# Designing a minibinder against a 2Fe-2S ferredoxin-type domain

The target, a 2Fe-2S ferredoxin-type domain-containing protein from Campylobacterales: MAKVIFMHFKEETDGVYDAKIGEPLVRLAKEKGIPLPLECEDGKCGSCLVRIESLEKEEPTSYMEDMELDKLVELGAITAKEANTCQQFTVAPKIRLACQTLVKGDILVKPYRG

The starting design, a 65-residue minibinder: SEEEEVEEEMEEFMEEFFEENPDLTESEKGVIWKYFKKNGKKNFKKNKKKMKKGLKKLAKMIKED

Here is the predicted structure of the unmutated complex.
């Protein structure tokens, strides 16, 4: 099990939750009533941007596919230089599409504020 | 019991930390408390300095910016 903190989404639901390793982040959020911004589940709309911080280990989420990195650049959430760094070093950026994110370790999740 | 004494000492340690960080909201303090309480007895007994570093890291990250 991994701990997921949702913070600054809604005071009534902000807190610490248990997630199975490999669990989709949006499934956990939906199950717990966290008001994530969601319009689609395939990563095309860009509405599910969140900020993710690692609490204990370097890679607490699934690795990103190139399509997600390209979308993040298109949305202006990361720069092309940042995307190249993520590809070169095989690391996830701190801003992700929640619908494309699997929980692998303890994380803090906050809303994306642009 | 020994477990009760460790829990009380850990609670005092956490309260002192929150006093040193007055800019944390009550909601943020509650979340920090909950996150560390489940694993905190073992980490607290092993190394108070490491636990304080983890508290400082989470306190910095949890704030709204």
């Amino acid at each position: 099990m991994a701990k997921v903190i949702f913070m600054h989404f809604k005071e009534e639901t902000d807190g610490v939750y248990d997630a199975k390793i490999g669990e989709p982040l949006v499934r956990l959020a939906k199950e717990k009533g966290i008001p994530l911004p969601l319009e689609c589940e395939d990563g095309k709309c860009g509405s599910c941007l969140v900020r993710i911080e690692s609490l204990e280990k370097e890679e607490p989420t699934s690795y990103m596919e190139d399509m997600e990195l390209d979308k993040l650049v298109e949305l202006g959430a990361i720069t092309a230089k940042e995307a190249n760094t993520c590809q070169q070093f095989t690391v996830a950026p701190k801003i992700r599409l929640a619908c494309q994110t699997l929980v692998k370790g303890d994380i803090l999740v906050k809303p994306y504020r642009g | 019991s020994e477990e009760e004494e460790v829990e009380e000492e850990m609670e005092e340690f956490m309260e002192e930390f929150f006093e040193e960080n007055p800019d944390l909201t009550e909601s943020e303090k509650g979340v920090i408390w909950k996150y560390f309480k489940k694993n905190g007895k073992k980490n607290f007994k092993k190394n108070k300095k490491k636990m304080k570093k983890g508290l400082k890291k989470l306190a910095k990250m949890i704030k709204e910016d």

The site lay mostly on the target's strands, where hydrophobic Ile5, Met7 and Val16 were accompanied by charged Lys3, Asp18, Arg51, Glu53 and Lys110. Nearby loops supplied His8, Leu55, Asp106 and Arg113. The binder met this surface with helix 2 (interface residues 28 to 38), helix 4 (58 to 62) and a short tail (63 to 65).

All structures and binding outcomes here were predicted by computer, not measured. Each trial edited the binder and was compared with the reference, the best design up to that point.

## Trial 1

Lys34 to Trp, Lys38 to Tyr and Ile62 to Asn sharply decreased predicted affinity. No reliable complex emerged, so only the old contacts offered clues. Lys34 had touched target Val16, Lys38 had formed a salt bridge with target Asp18, and Ile62 had rested on target Met7. Losing both a charge pair and a hydrophobic contact may have been costly.

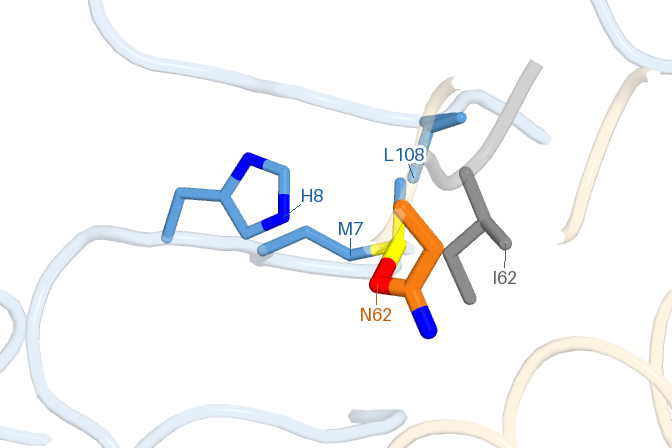
Ile62 to Asn near target Met7, His8 and Leu108, with the old side chain gray, the new one orange and target residues blue. These views use one predicted model apiece and draw its polar contacts as dashes; the text goes by what most predictions agree on, which may be fewer bonds.

## Trial 2

Val31 to Phe, Tyr35 to Asn and Ile62 to Tyr were strongly disfavored by the calculation, which could not place the binder with confidence. Tyr35 had spanned target Lys3, Ile5, Val16 and Leu55, a surface Asn is probably too small and polar to cover. The new rings at 31 and 62 may have crowded target Met7.

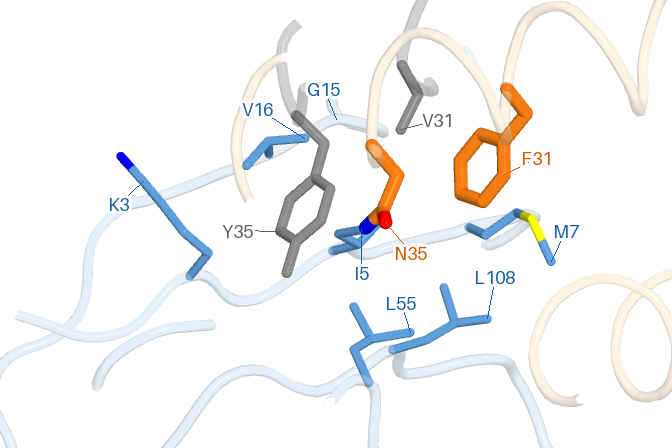
Tyr35 to Asn and Val31 to Phe near target Lys3, Ile5, Met7, Val16 and Leu55.

## Trial 3

With Glu28 to Gln, Val31 to Phe and Leu58 to Met, the modelled interaction became much weaker, and the binding geometry was uncertain. Glu28 had lain against target Met7 and His8, Val31 against Ile5 and Met7, and Leu58 against Ile5. Reshaping so much of the cover over this hydrophobic patch may have spoiled the fit.

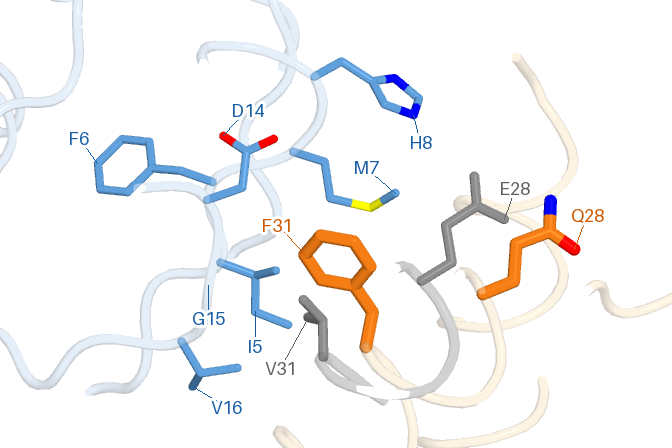
Val31 to Phe and Glu28 to Gln near target Ile5, Met7 and His8.

## Trial 4

Lys38 to Glu, Ile62 to Asn and Asp65 to Trp were expected to hurt badly. No dependable structure resulted. Glu38 would put a negative charge near target Asp18, Asn62 would offer target Met7 a polar partner, and Trp65 could not keep the salt bridges to target Arg51 and Lys110.

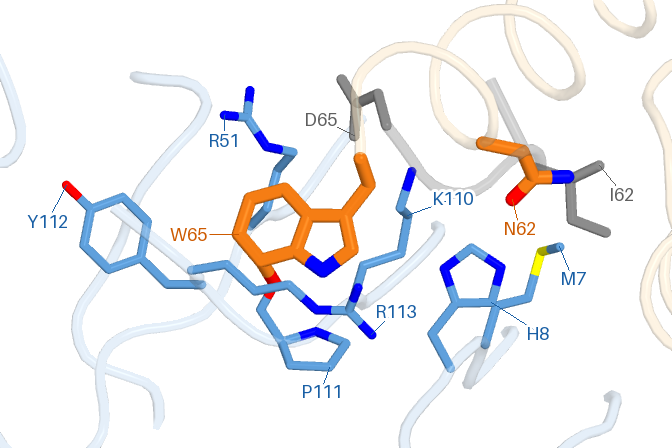
Asp65 to Trp and Ile62 to Asn near target Met7, His8, Arg51 and Lys110.

## Trial 5

Predicted affinity decreased with Leu58 to Ile, Lys63 to Gln and Asp65 to Glu. Residue 58 shifted from target Ile5 to Leu55. In the tail, the backbone hydrogen bond to target Lys110 passed from residue 63 to 64, and the salt bridges to target Arg51, Lys110 and Arg113 disappeared. Even conservative edits had apparently displaced the tail.

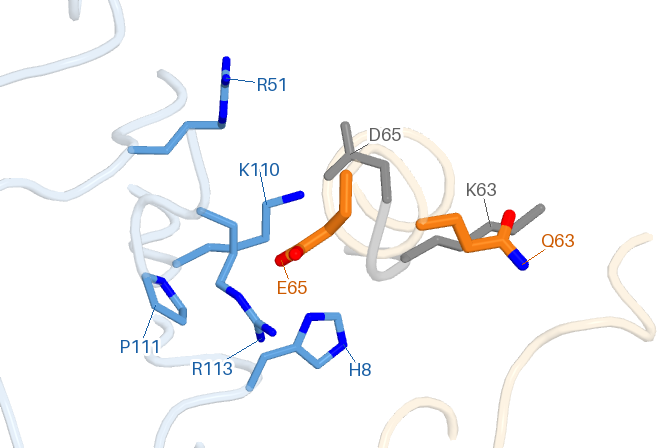
Asp65 to Glu and Lys63 to Gln near target His8, Arg51, Lys110 and Arg113.

## Trial 6

Met61 to Leu, Glu64 to Asp and Asp65 to Asn increased predicted affinity, and all were carried into the new reference. Leu61 kept the contact with target Glu53 and the backbone bond to Lys110. Asp64 retained its hold on target His8 and its salt bridge with Arg113. Asn65 gave up the salt bridges of Asp65, while binder Lys57 gained a hydrogen bond to the backbone of target Ser54.

Leu and Asp are less flexible than the residues they replaced, so they may have made the same contacts at a lower entropic cost. No single edit could be credited.

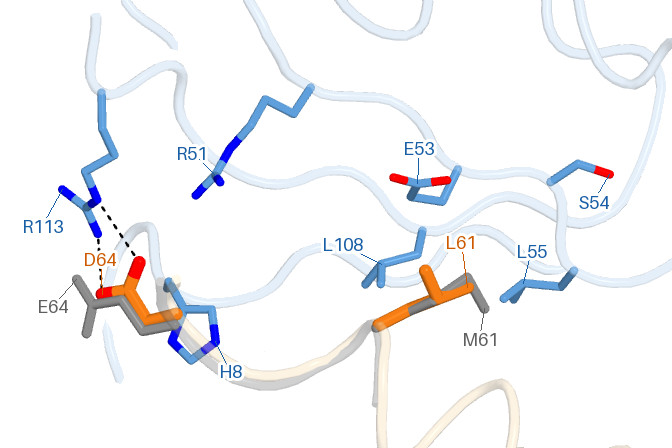
Met61 to Leu and Glu64 to Asp near target His8, Glu53 and Arg113.

## Trial 7

The calculation disfavored Glu28 to Gln, Lys38 to Ala and Asp64 to Tyr. Gln28 only grazed target Met7. Ala38 still touched target Lys3 but could not pair with Asp18, and Tyr64 lost target His8 and Arg113, bonding instead through its backbone to Lys110. The missing charge pairs at both ends of the site were a plausible cause.

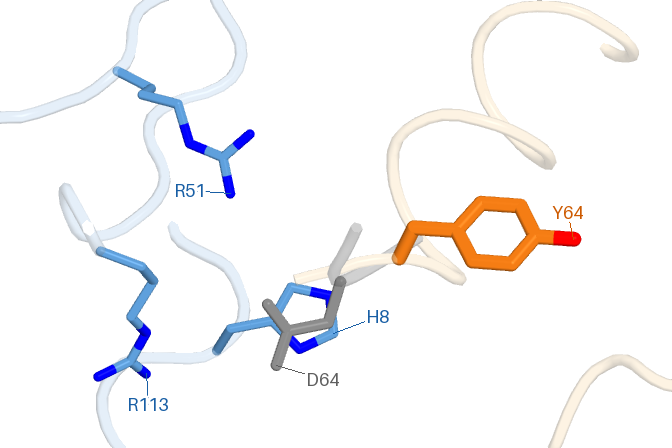
Asp64 to Tyr near target His8, Arg51 and Arg113.

## Trial 8

Trp33 to Tyr, Lys34 to Thr and Asn39 to Glu made the modelled interaction stronger, and this design became the reference. Residue 33 had no lasting target contact before or after, and Thr34 touched target Val16 as Lys had. Where Asn39 had only brushed target Lys3, Glu39 lay against it and formed a salt bridge. Binder Lys38 also reached target Val16, while Glu28 lost target His8.

The new charge pair was the most visible explanation, despite the like charge of nearby target Asp106, but it was not tested alone.

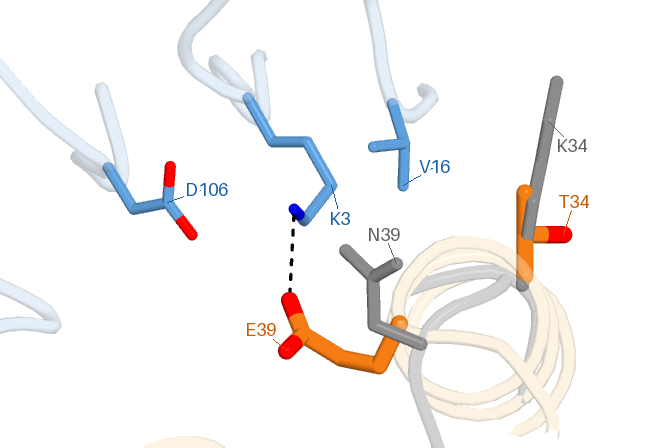
Asn39 to Glu and Lys34 to Thr near target Lys3, Val16 and Asp106.

## Trial 9

Tyr35 to Leu, Lys57 to Glu and Asp64 to Met brought a large drop in predicted affinity and left the binder's position unresolved. Leu lacks the ring and the hydroxyl with which Tyr35 had bonded to target Asp106. Glu57 could not donate a side-chain hydrogen bond to the backbone of target Ser54, nor could Met64 form a salt bridge with target Arg113.

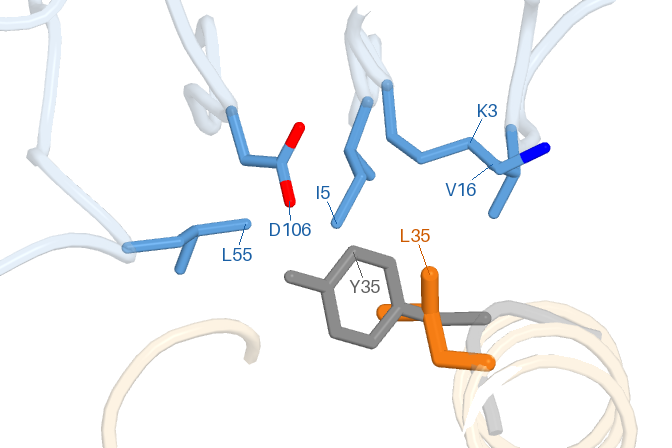
Tyr35 to Leu near target Lys3, Ile5, Val16, Leu55 and Asp106.

## Trial 10

Lys38 to Trp, Leu61 to Phe and Lys63 to Leu were heavily disfavored by the calculation. Phe61 spread onto target Arg51, Ile52, Leu108 and Lys110, but Trp38 lost the bridge to target Asp18 and Leu63 left the target. Binder Val31 and Leu58 both lost target Ile5. The larger side chains may have levered the helices off the central patch.

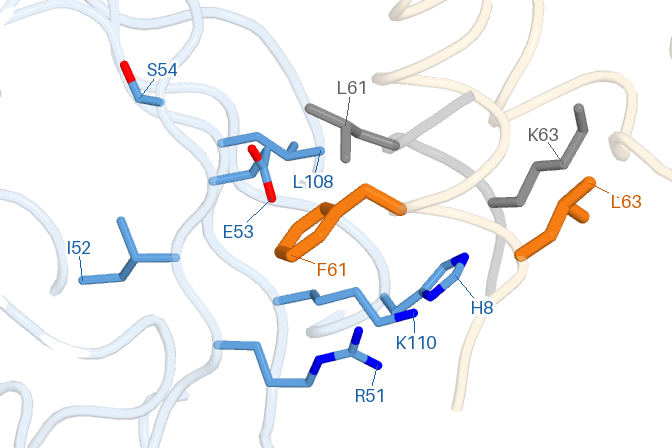
Leu61 to Phe and Lys63 to Leu near target Arg51, Glu53, Leu108 and Lys110.

## Trial 11

The modelled interaction weakened greatly with Ser27 to Leu, Thr34 to Arg and Asn65 to Trp. Leu27 reached target Glu11 and Asp14, poor partners for a hydrocarbon, while Arg34 kept target Val16. Trp65 settled against target His8 and Arg113, and Asp64 lost its packing and salt bridge there. The bulky ring seemed to have displaced its neighbor.

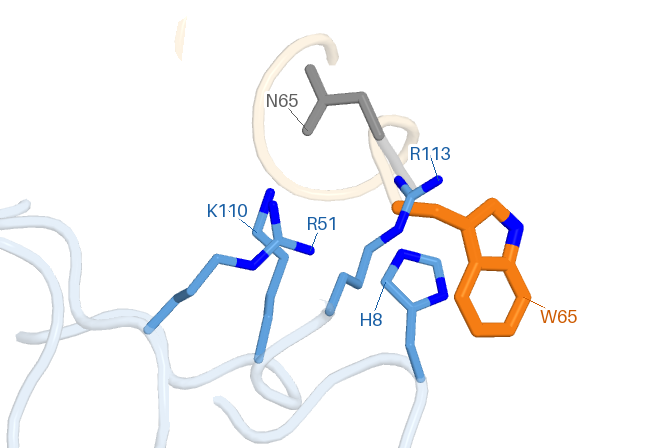
Asn65 to Trp near target His8, Arg51, Lys110 and Arg113.

## Trial 12

Lys38 to Glu, Leu58 to Tyr and Leu61 to Lys were expected to hurt severely, and no trustworthy complex was found. Glu38 reversed the charge facing target Asp18, and Tyr58 added bulk where Leu had met target Ile5 and Leu55. Lys61 might have paired with target Glu53, but it would also have been near positive Lys110.

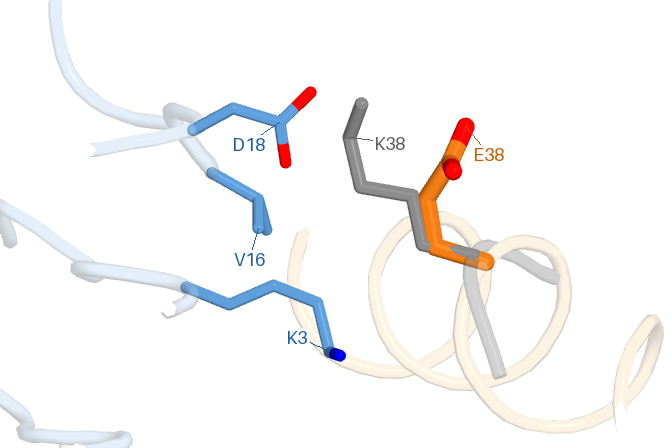
Lys38 to Glu, laid onto the earlier design's pose, near target Lys3, Val16 and Asp18.

## Trial 13

After Ser27 to Ala, Glu28 to Asp and Thr34 to Val, predicted affinity fell steeply and the docking became uncertain. Ser27 had hardly reached target Met7, and Val is close in shape to the Thr that had met target Val16. Shortening Glu28 may have removed its contact with target Met7, but the old contacts did not explain so large a loss.

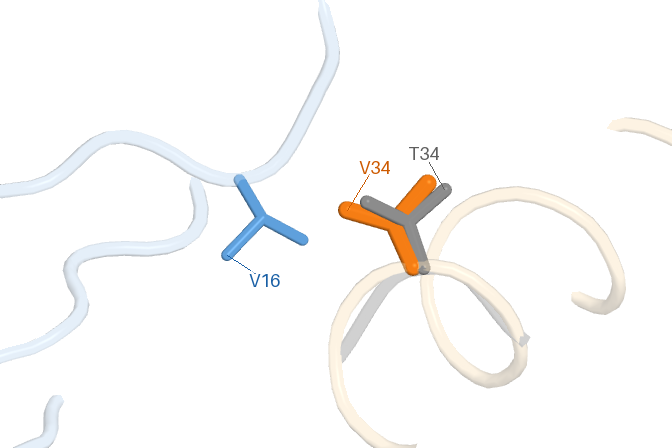
Thr34 to Val, laid onto the earlier design's pose, beside target Val16.

## Trial 14

The calculation strongly disfavored Val31 to Pro, Leu58 to Phe and Leu61 to Tyr, yielding no convincing arrangement. Proline lacks the backbone NH that a helix needs, so it probably distorted helix 2 where Val31 had covered target Ile5 and Met7. The rings on helix 4 may have been too large for the spaces beside target Leu55 and Glu53.

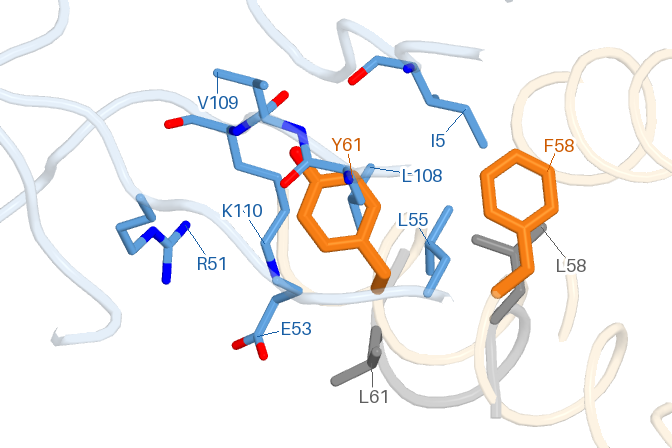
Leu61 to Tyr and Leu58 to Phe, laid onto the earlier design's pose, near target Ile5, Glu53, Leu55 and Lys110.

## Trial 15

Lys38 to His, Leu58 to Phe and Asp64 to Glu made the modelled interaction far weaker, with no well-defined complex. His is shorter than Lys and usually neutral, making it a poor partner for target Asp18. Phe58 again added bulk near target Ile5. Glu64 had reached target Arg113 in the starting design, so it was a less likely cause.

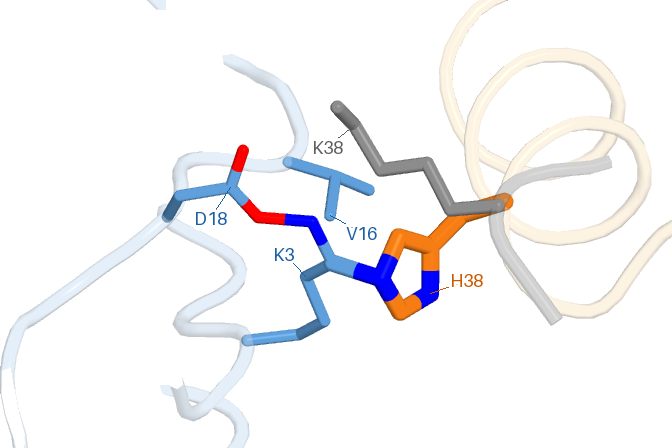
Lys38 to His near target Lys3, Val16 and Asp18.

## Trial 16

Predicted affinity decreased markedly with Glu28 to Gln, Lys38 to Asn and Glu39 to Ala. Gln28 left target Met7, Asn38 lost target Val16 and Asp18, and Ala39 lost target Lys3. The unedited Asp64 also lost its bridge to target Arg113, suggesting that changes on helix 2 had shifted the binder as a whole.

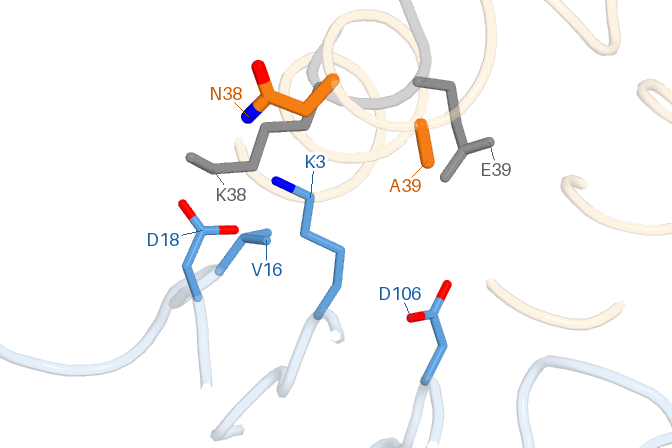
Lys38 to Asn and Glu39 to Ala near target Lys3, Val16, Asp18 and Asp106.

## Trial 17

Lys38 to Glu, Leu58 to Phe and Lys63 to Thr were expected to hurt a great deal. Glu38 lost target Asp18 and Val16, and the bridge from binder Glu39 to target Lys3 broke too. Phe58 kept target Ile5 but lost Leu55, and Thr63 lacked the backbone bond to target Lys110. New hydrophobic contacts from binder Val31 and Ile62 apparently could not compensate.

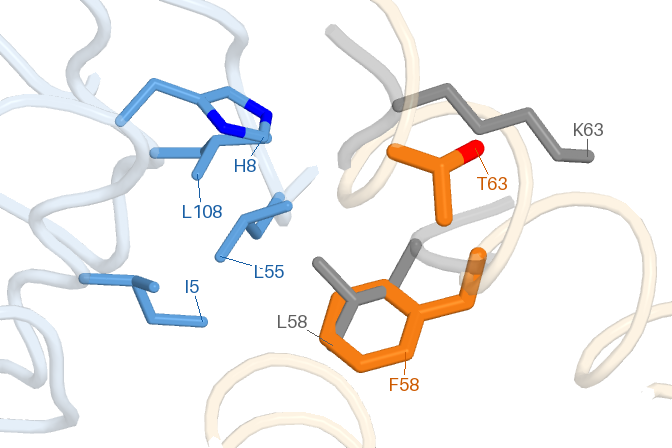
Leu58 to Phe and Lys63 to Thr near target Ile5, His8, Leu55 and Leu108.

## Trial 18

Tyr35 to Phe, Glu39 to Asp and Asp64 to Gln weakened the modelled interaction. Phe35 preserved the ring's contacts but lost the hydrogen bond to target Asp106. Asp39 still formed a salt bridge with target Lys3, though it no longer lay against it. Gln64 lost target Arg113 and only skimmed His8, and binder Lys63 lost its backbone bond to target Lys110. These polar losses probably contributed.

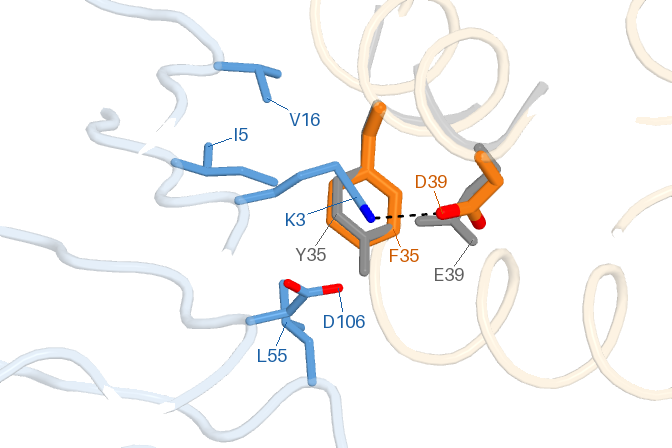
Tyr35 to Phe and Glu39 to Asp near target Lys3, Ile5, Val16, Leu55 and Asp106.

## The final design and what the target wants

The best design overall came from trial 8: SEEEEVEEEMEEFMEEFFEENPDLTESEKGVIYTYFKKEGKKNFKKNKKKMKKGLKKLAKLIKDN

It carried Tyr33, Thr34, Glu39, Leu61, Asp64 and Asn65. Its interface was modelled with confidence, and its predicted affinity was far above that of the start.

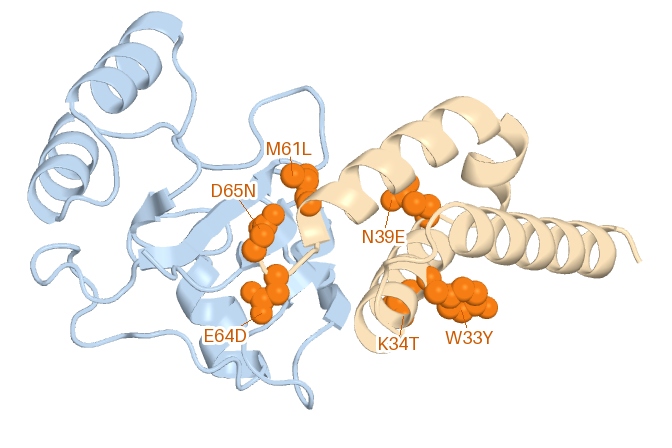
The whole final complex, with the target pale blue, the binder pale orange and the side chains that differ from the start as orange spheres.

Because edits always came in groups, the preference at any one position remained an inference. At the center, the predictions favored medium-sized aliphatic side chains: binder Val31, Leu58 and Ile62 over target Ile5, Met7, Leu55 and Leu108, with Leu61 beside target Glu53. They also favored Tyr35, whose ring spanned target Lys3, Ile5, Val16 and Leu55 while its hydroxyl bonded to Asp106. Binder Glu28 against target Met7 and Thr34 against target Val16 completed this surface.

At the edges, the predictions favored complementary charges: binder Lys38 for target Asp18, Glu39 for target Lys3, and an acid at 64, Asp in the best design, for target Arg113. They also favored keeping the backbone bonds from binder residues 61 to 64 to target His8 and Lys110. Salt bridges from residue 65 appeared dispensable.

The calculation disfavored designs with aromatic rings at 31, 58, 61, 62 or 65, proline in helix 2, an uncharged residue at 64, or any tested replacement of Glu28, Tyr35, Lys38 or Lys63. Bulkier side chains sometimes touched more of the target, but those designs lost existing contacts and were predicted to bind more weakly.